# Substitutions in a minibinder against a GFA family protein

The starting design was a three-helix minibinder of 63 residues, modelled against a GFA family protein from Parvibaculum sp.

Starting design: LSEFYRELKERFLRGIGIEEVFDRNVKFVLSELGYNSIDEVPEDKEQEVKEALSKALESFNRI

Target: MTVPFSGGCQCGAVRYEVSAEPLAVFLCHCRACQYESAGGPSVVVMVPEPAFKMTGTPKGHTVIADSGTPTTRCFCGECGTPLFGKPSGDFPFVMLRAGSMDDASWLKPHSTIWVSSAQPWAAISDDIPRFEGNPVM

Here is the predicted structure of the unmutated complex.
Amino acid sequence: MTVPFSGGCQCGAVRYEVSAEPLAVFLCHCRACQYESAGGPSVVVMVPEPAFKMTGTPKGHTVIADSGTPTTRCFCGECGTPLFGKPSGDFPFVMLRAGSMDDASWLKPHSTIWVSSAQPWAAISDDIPRFEGNPVM
Amino acid sequence: LSEFYRELKERFLRGIGIEEVFDRNVKFVLSELGYNSIDEVPEDKEQEVKEALSKALESFNRI
Repeated sequence: MTVPFSGGCQCGAVRYEVSAEPLAVFLCHCRACQYESAGGPSVVVMVPEPAFKMTGTPKGHTVIADSGTPTTRCFCGECGTPLFGKPSGDFPFVMLRAGSMDDASWLKPHSTIWVSSAQPWAAISDDIPRFEGNPVM
Repeated sequence: LSEFYRELKERFLRGIGIEEVFDRNVKFVLSELGYNSIDEVPEDKEQEVKEALSKALESFNRI
């Protein structure tokens, strides 16, 4: 298995490399993801923070996620590419946006979350589990 | 530690329900601490491992 994998913004000003396999991959239809993706869903790739390395400086915008957690959405200030989200506090993951990966063709989403706010015209697969909100332990 | 692991897995699967996600997170946490499995953890390090596993898996509630 070849790790690392890489990504970044369209213009190249922000680049990243991830030295571990994704811990989860899911589609999210929350309203914040709809604003960010211009329709939803976001394809979210959860990676361990210690495995994430970045050059360049993205801009951030913080919103309260539908779970109640403040989350900073990071994007390239030069070209606008959404890159990742970082929930506040001591959160052990970086939440990549799959559109920023150099090659996302190997991703296999595990679930779809926040279907309760999905637009009526959004296609949602029956092949993987669906959750009305964020599933919790 | 083995009983803690089983109980944590049962909680995760009951709520979140995706075993592959659980297994990947456990593997990463153990590897960061220098272990390949929960069976390798010495008795005097078990509390550290319990805390790290709880932190990683319970953070899914905050997504």

Helix 1 lay against the target's C-terminal tail, with binder R11, F12 and I16 gathered around target M137. Helix 2 ran along the strand carrying target L23 and A24. Helix 3 passed the target's D90–F93 loop, and binder F60 and the terminal I63 rested on a hydrophobic patch around target M46.

All structures and outcomes were computed rather than measured, with each effect judged by comparing how predicted interfaces scored. Each variant was made from the current lead and compared with it, and every substitution was in the binder.

## 1. A56I

The predicted effect of A56I, in helix 3, was strongly negative. Alanine had only grazed target P92 and F93, and with isoleucine the binder could not be placed reliably. A β-branched side chain may have suited this helical site poorly, though there were no contacts to confirm that. The starting design remained the current lead.

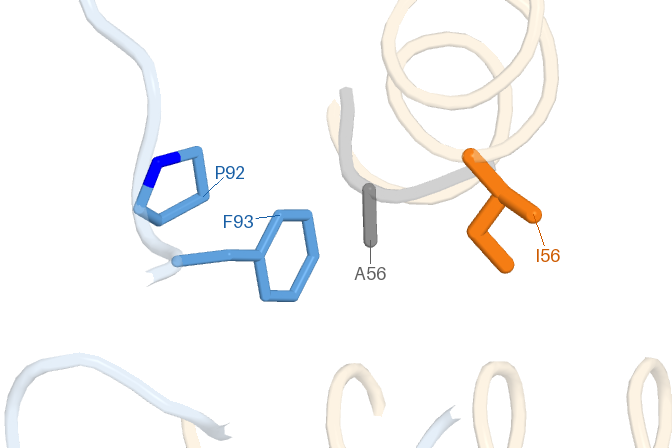
A56I beside target P92 and F93, with the old side chain in gray, the new one in orange and target residues in blue. Throughout, dashed lines are the polar contacts of just the one model drawn; a bond that most other predictions lack is treated as absent in the text.

## 2. F60Y

F60Y, late in helix 3, ranked higher and became the current lead. Tyrosine kept the ring's packing against target A24, M46 and F93 and the backbone hydrogen bond to target N134. Elsewhere, binder K55 reached target P92 and binder R62 bonded to the backbone of target D90, while binder I63 let go of target N134. The added hydroxyl had no evident partner, so the benefit may have been indirect.

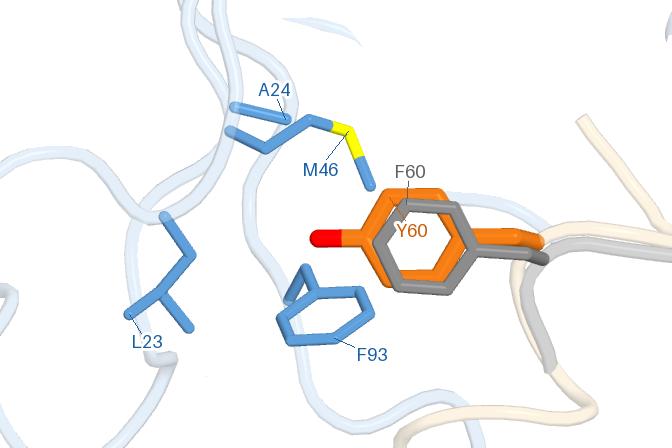
F60Y with target L23, A24, M46 and F93.

## 3. K50R+A56M

The helix 3 pair K50R+A56M was predicted to bind much worse and was dropped. Neither lysine nor arginine at position 50 held a contact with the target, and methionine found no lasting partner where alanine had brushed target P92 and F93. Helix 2 gained contacts, but binder R11 lost target M137 and binder I16 lost target V136. This variant alone could not separate the two substitutions.

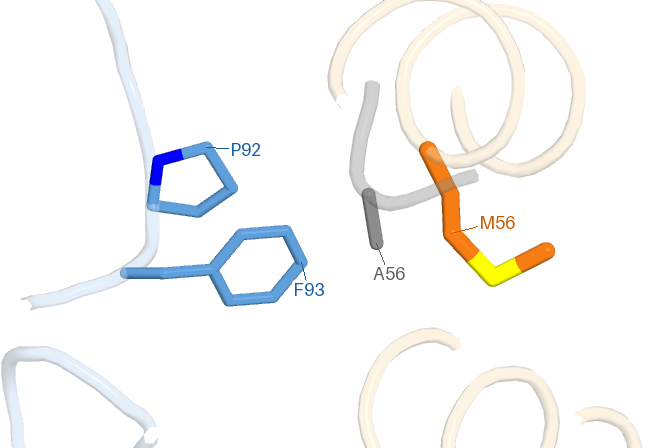
A56M, one of the two substitutions, near target P92 and F93.

## 4. A56M

On its own, A56M also ranked far lower. Alanine's light touch on target P92 and F93 gave way to a complex with no dependable arrangement. Methionine was therefore enough to cause a large setback in this background without K50R.

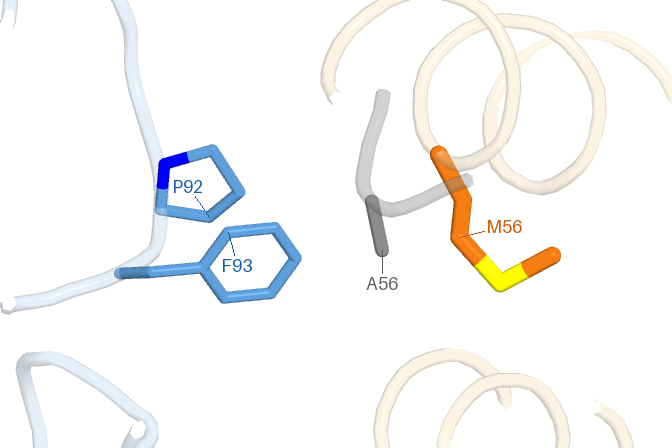
A56M with target P92 and F93.

## 5. I16P

I16P, in helix 1, was predicted to be strongly deleterious. Isoleucine had spanned target P135, V136 and M137, whereas the proline variant had no well-defined position on the target. Proline offers less hydrophobic reach and lacks a backbone amide hydrogen, and either change could have disturbed this end of the helix.

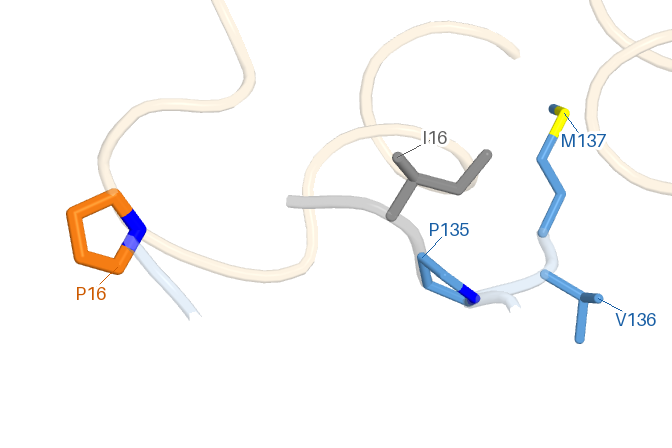
I16P, laid onto the earlier design's pose, with target P135, V136 and M137.

## 6. F12H

By the score, the helix 1 variant F12H was far inferior. Phenylalanine had leaned on target M137, and no reliable pose emerged with histidine. Methionine pairs well with nonpolar aromatic rings, so the smaller, more polar imidazole was plausibly a poor replacement.

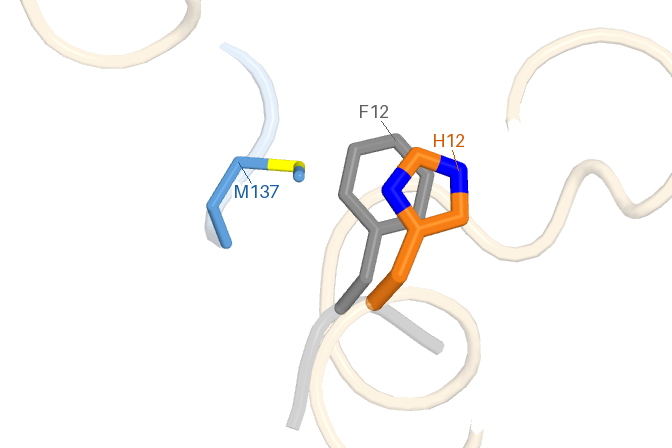
F12H next to target M137.

## 7. F12H+I63L

The combination F12H+I63L ranked far below the current lead. Binder F12 had touched target M137, while I63 had nestled against target F26, M46 and M95 with its backbone bonded to target S67. The variant's placement was too uncertain to assign new contacts. Since F12H alone had already caused a large drop, the role of leucine remained unknown.

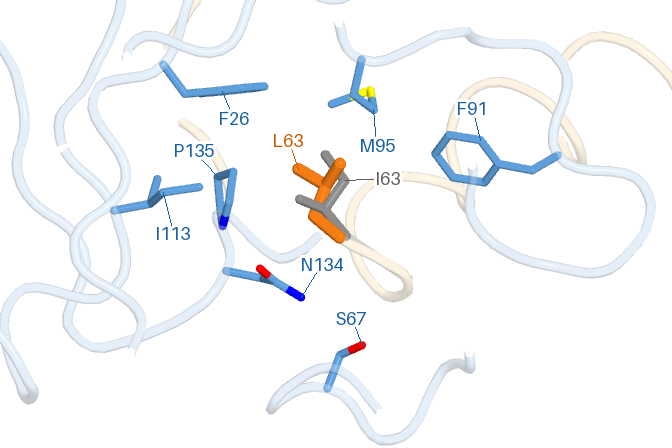
I63L among target F26, S67, F91, M95, I113, N134 and P135.

## 8. F28Y+K55Y

F28Y+K55Y was predicted to be beneficial, and both substitutions joined F60Y in the current lead. In helix 2, Y28 rested on target L23 and P48 just as phenylalanine had. In helix 3, Y55 replaced lysine's salt bridge to target D90 with a hydrogen bond, stayed against target D90 and P92, and added packing on target F91 and a bond to its backbone. Binder N25 also gained a bond to the backbone of target L23.

A ring tipped with a hydroxyl seems well suited to a loop offering both nonpolar surface and polar partners. However, neither substitution was tested alone, so the credit belonged to the pair.

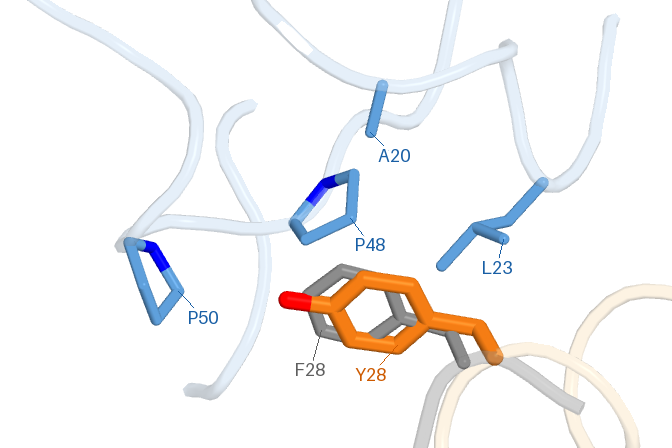
F28Y with target A20, L23, P48 and P50.

## 9. F12H

Repeated on the new lead, F12H again had a strongly negative predicted effect. The phenyl ring that had met target M137 was gone, and the binder once more lacked a trustworthy pose. The added tyrosines did not compensate for this change in helix 1.

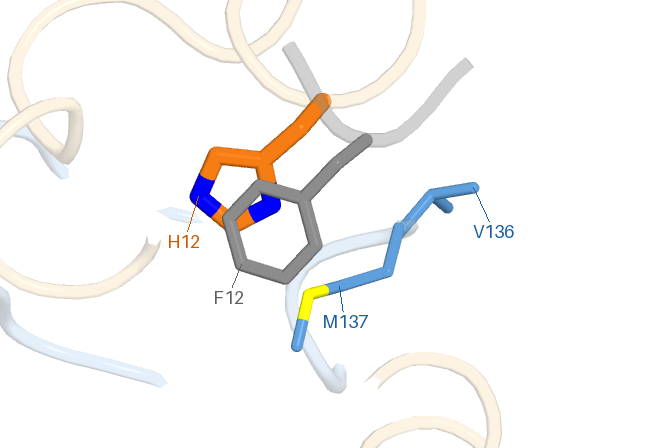
F12H beside target V136 and M137.

## 10. E20I

E20I, in helix 2, was predicted to be neutral and was not kept. Isoleucine lay against target H110 as glutamate had, suggesting that this contact did not require a negative charge. Binder R24 traded its bond to the backbone of target P22 for one to target H110, and binder N25 lost its bond to target L23.

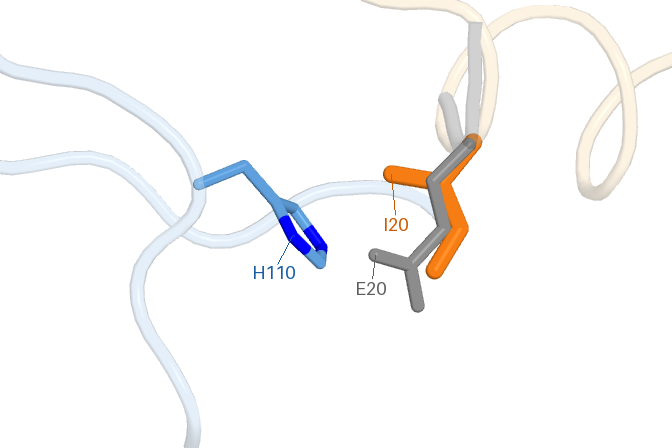
E20I next to target H110.

## 11. N25I

N25I, also in helix 2, ranked about level with the current lead, which stayed unchanged. Isoleucine could not make asparagine's hydrogen bond to the backbone of target L23, but it still packed there and reached target M46 as well. Binder Y55, Y60 and I63 lost packing on target F91, F93 and M46, respectively, so gains and losses may have cancelled.

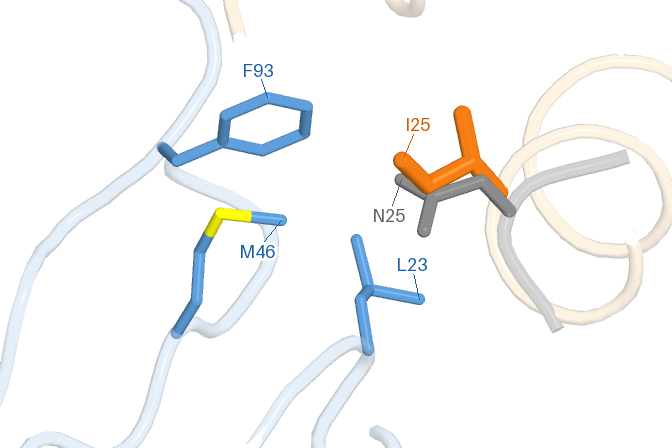
N25I with target L23, M46 and F93.

## 12. A56M

In the background containing Y28 and Y55, A56M was predicted to bind worse, though the drop was smaller than before. Methionine now settled against target L23, P92 and F93, filling space that alanine had left. Despite some gains elsewhere, binder I16 lost target V136 and M137, and binder I63 lost target M46. Accommodating the flexible chain may have come at the expense of those more distant contacts.

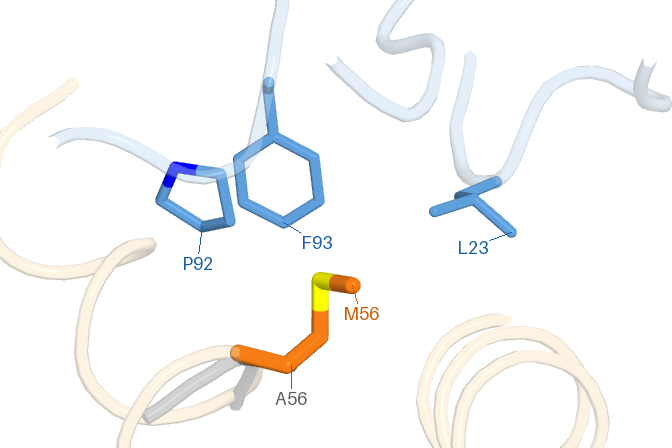
A56M among target L23, P92 and F93.

## 13. E58D

E58D, in helix 3, ranked far lower. Glutamate had lain against target M137, while aspartate, with the same charge but one methylene fewer, made no persistent contact. Binder I16 also lost target M137, and binder Y60 lost its backbone bond to target N134. Side-chain length probably mattered, as may aspartate's weaker tendency to form helices.

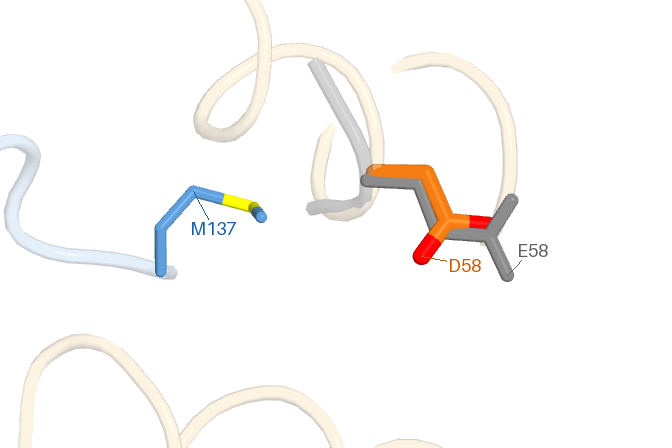
E58D beside target M137.

## 14. E20Q+L57V

For E20Q+L57V, the predicted effect was large and negative. Q20 stayed on target H110 and added a hydrogen bond to it, while V57 in helix 3 gave up leucine's marginal contact with target M137. Binder R11 and F12 both lost that methionine too. The earlier tolerance of E20I made the shorter, β-branched valine the likelier cause, but L57V was never isolated.

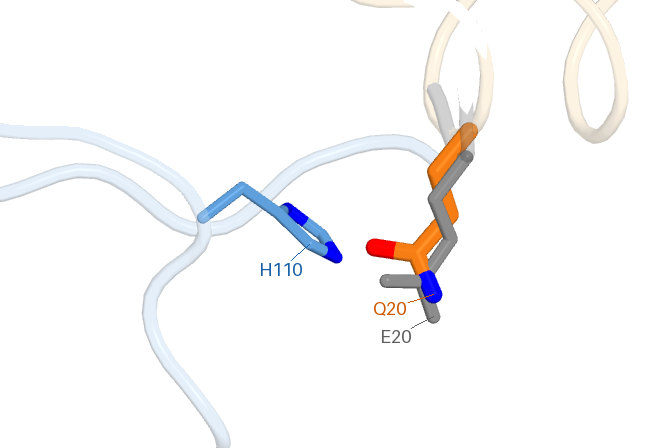
E20Q with target H110.

## 15. I16P+Y60F

I16P+Y60F was inferior by the score. This time proline retained isoleucine's contacts with target P135, V136 and M137. The restored F60 kept target M46, F93 and N134 but lost target A24, and helix 2 shed packing on target H110 and a bond to target L23. The direction agreed with the earlier single substitutions, although the contacts did not explain why the drop was milder than for I16P alone on the previous lead.

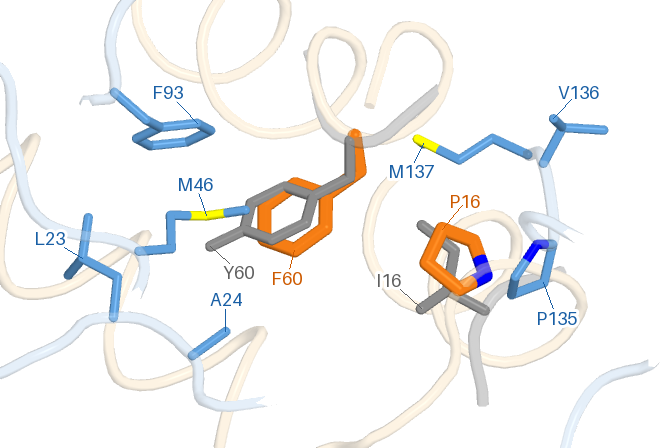
Y60F and I16P with target L23, A24, M46, F93, P135, V136 and M137.

## 16. F12H+I63L

On this lead, F12H+I63L was again predicted to bind far worse. H12 still touched target M137, so that contact by itself was insufficient. L63 kept target S67 and M95, left target F26 and M46, and picked up target F91 and a backbone bond to target N134. Meanwhile, binder Y55 lost its hold on target F91. Any effect of leucine was still obscured by F12H.

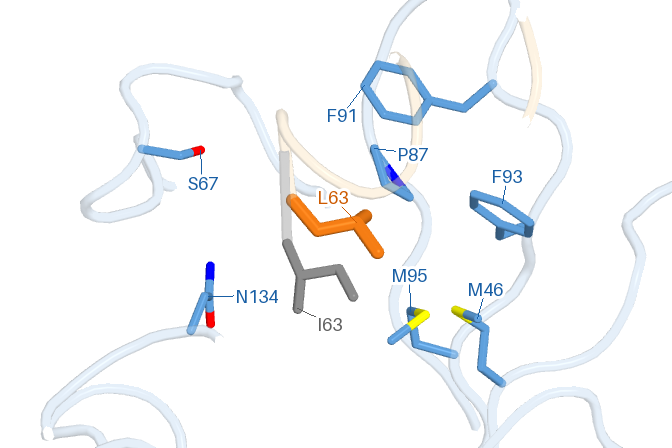
I63L among target M46, S67, P87, F91, F93, M95 and N134.

## 17. F12D

F12D was predicted to be highly deleterious. It put a short, charged side chain where the ring had met target M137, and no credible pose resulted. Together with the histidine variants, this suggested a need for nonpolar bulk, whether for the interface or for the binder's own fold.

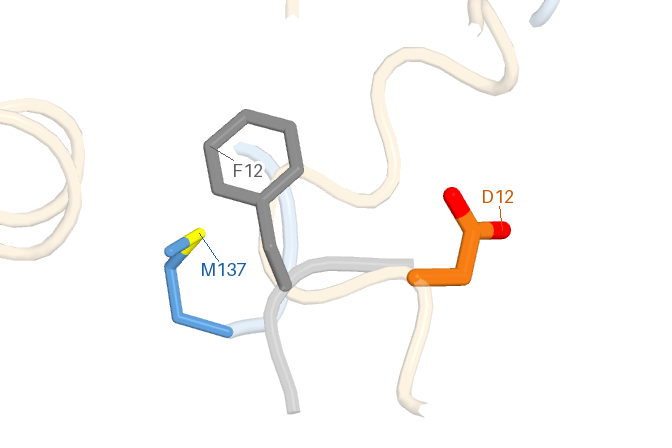
F12D next to target M137.

## 18. R11Y

With R11Y in helix 1, the design ranked much lower. Tyrosine contacted target M137 as arginine had, but binder I16 and E58 both lost that residue, and binder N25 lost its bond to target L23. The rigid ring may have shared the target's tail with its neighbors less readily than a flexible arginine did.

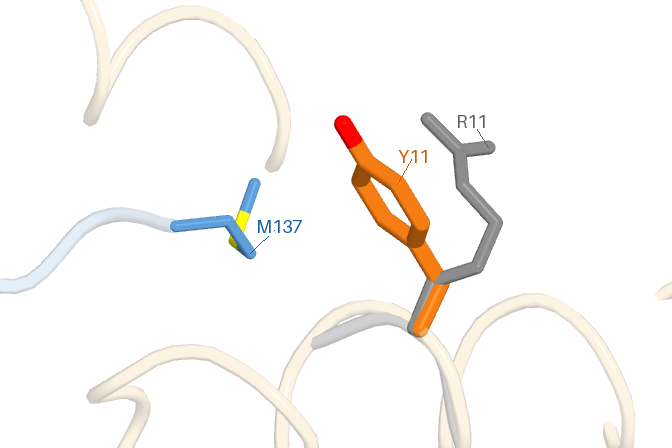
R11Y beside target M137.

## 19. A56F

A56F was superior by the score and became the current lead. Where alanine had scarcely reached target P92 and F93, phenylalanine packed against both and against target L23, with no contacts lost elsewhere. Methionine had reached the same residues on the same lead yet ranked lower. The flat aromatic shape therefore probably mattered more than added bulk.

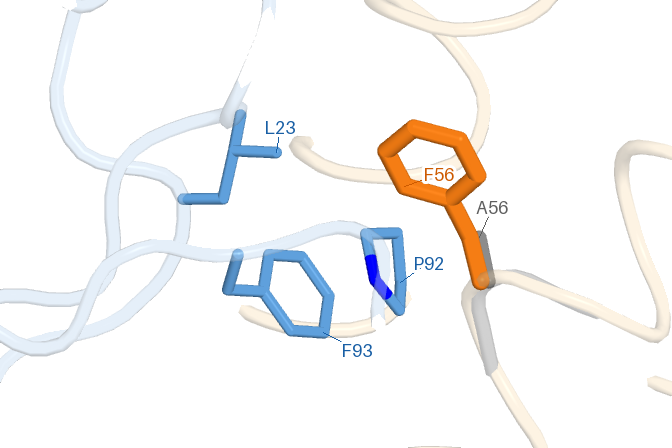
A56F among target L23, P92 and F93.

## The final design

The best design carried F28Y+K55Y+A56F+F60Y. It ranked far higher than the starting design, and its interface was predicted with confidence.

Final sequence: LSEFYRELKERFLRGIGIEEVFDRNVKYVLSELGYNSIDEVPEDKEQEVKEALSYFLESYNRI

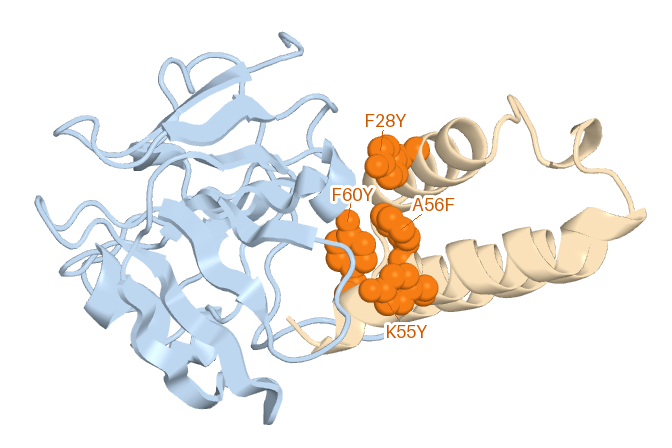
The whole final complex, with the target in pale blue, the binder in pale orange and side chains that differ from the start as orange spheres.

## What this target wants from a binder

The predictions favored an aromatic face on helix 3. That meant phenylalanine at 56, bridging target L23, P92 and F93, and tyrosine at 60, against target A24, M46 and F93. Tyrosines at 28 and 55 were favored as a pair, the first lying on target L23 and P48 and the second combining packing with hydrogen bonding at the target's D90–P92 loop. Binder residues 60–63 also formed a network of hydrogen bonds involving backbone atoms, with I63 resting on target F26 and M46. Leucine at 63 was never assessed alone.

Around target M137, the predictions favored keeping the binder's original residues: a long, flexible R11, a nonpolar aromatic F12, a hydrophobic I16 and an E58 long enough to reach. Retaining L57 also appeared prudent. Binder positions 20 and 25 were more permissive, each accepting isoleucine without clear gain or loss.

The changes to avoid, by these predictions, were histidine or aspartate at 12, proline at 16, tyrosine at 11, aspartate at 58, and isoleucine or methionine at 56. New contacts were no guarantee of a higher rank, and every variant that improved left the packing around the target's terminal methionine intact.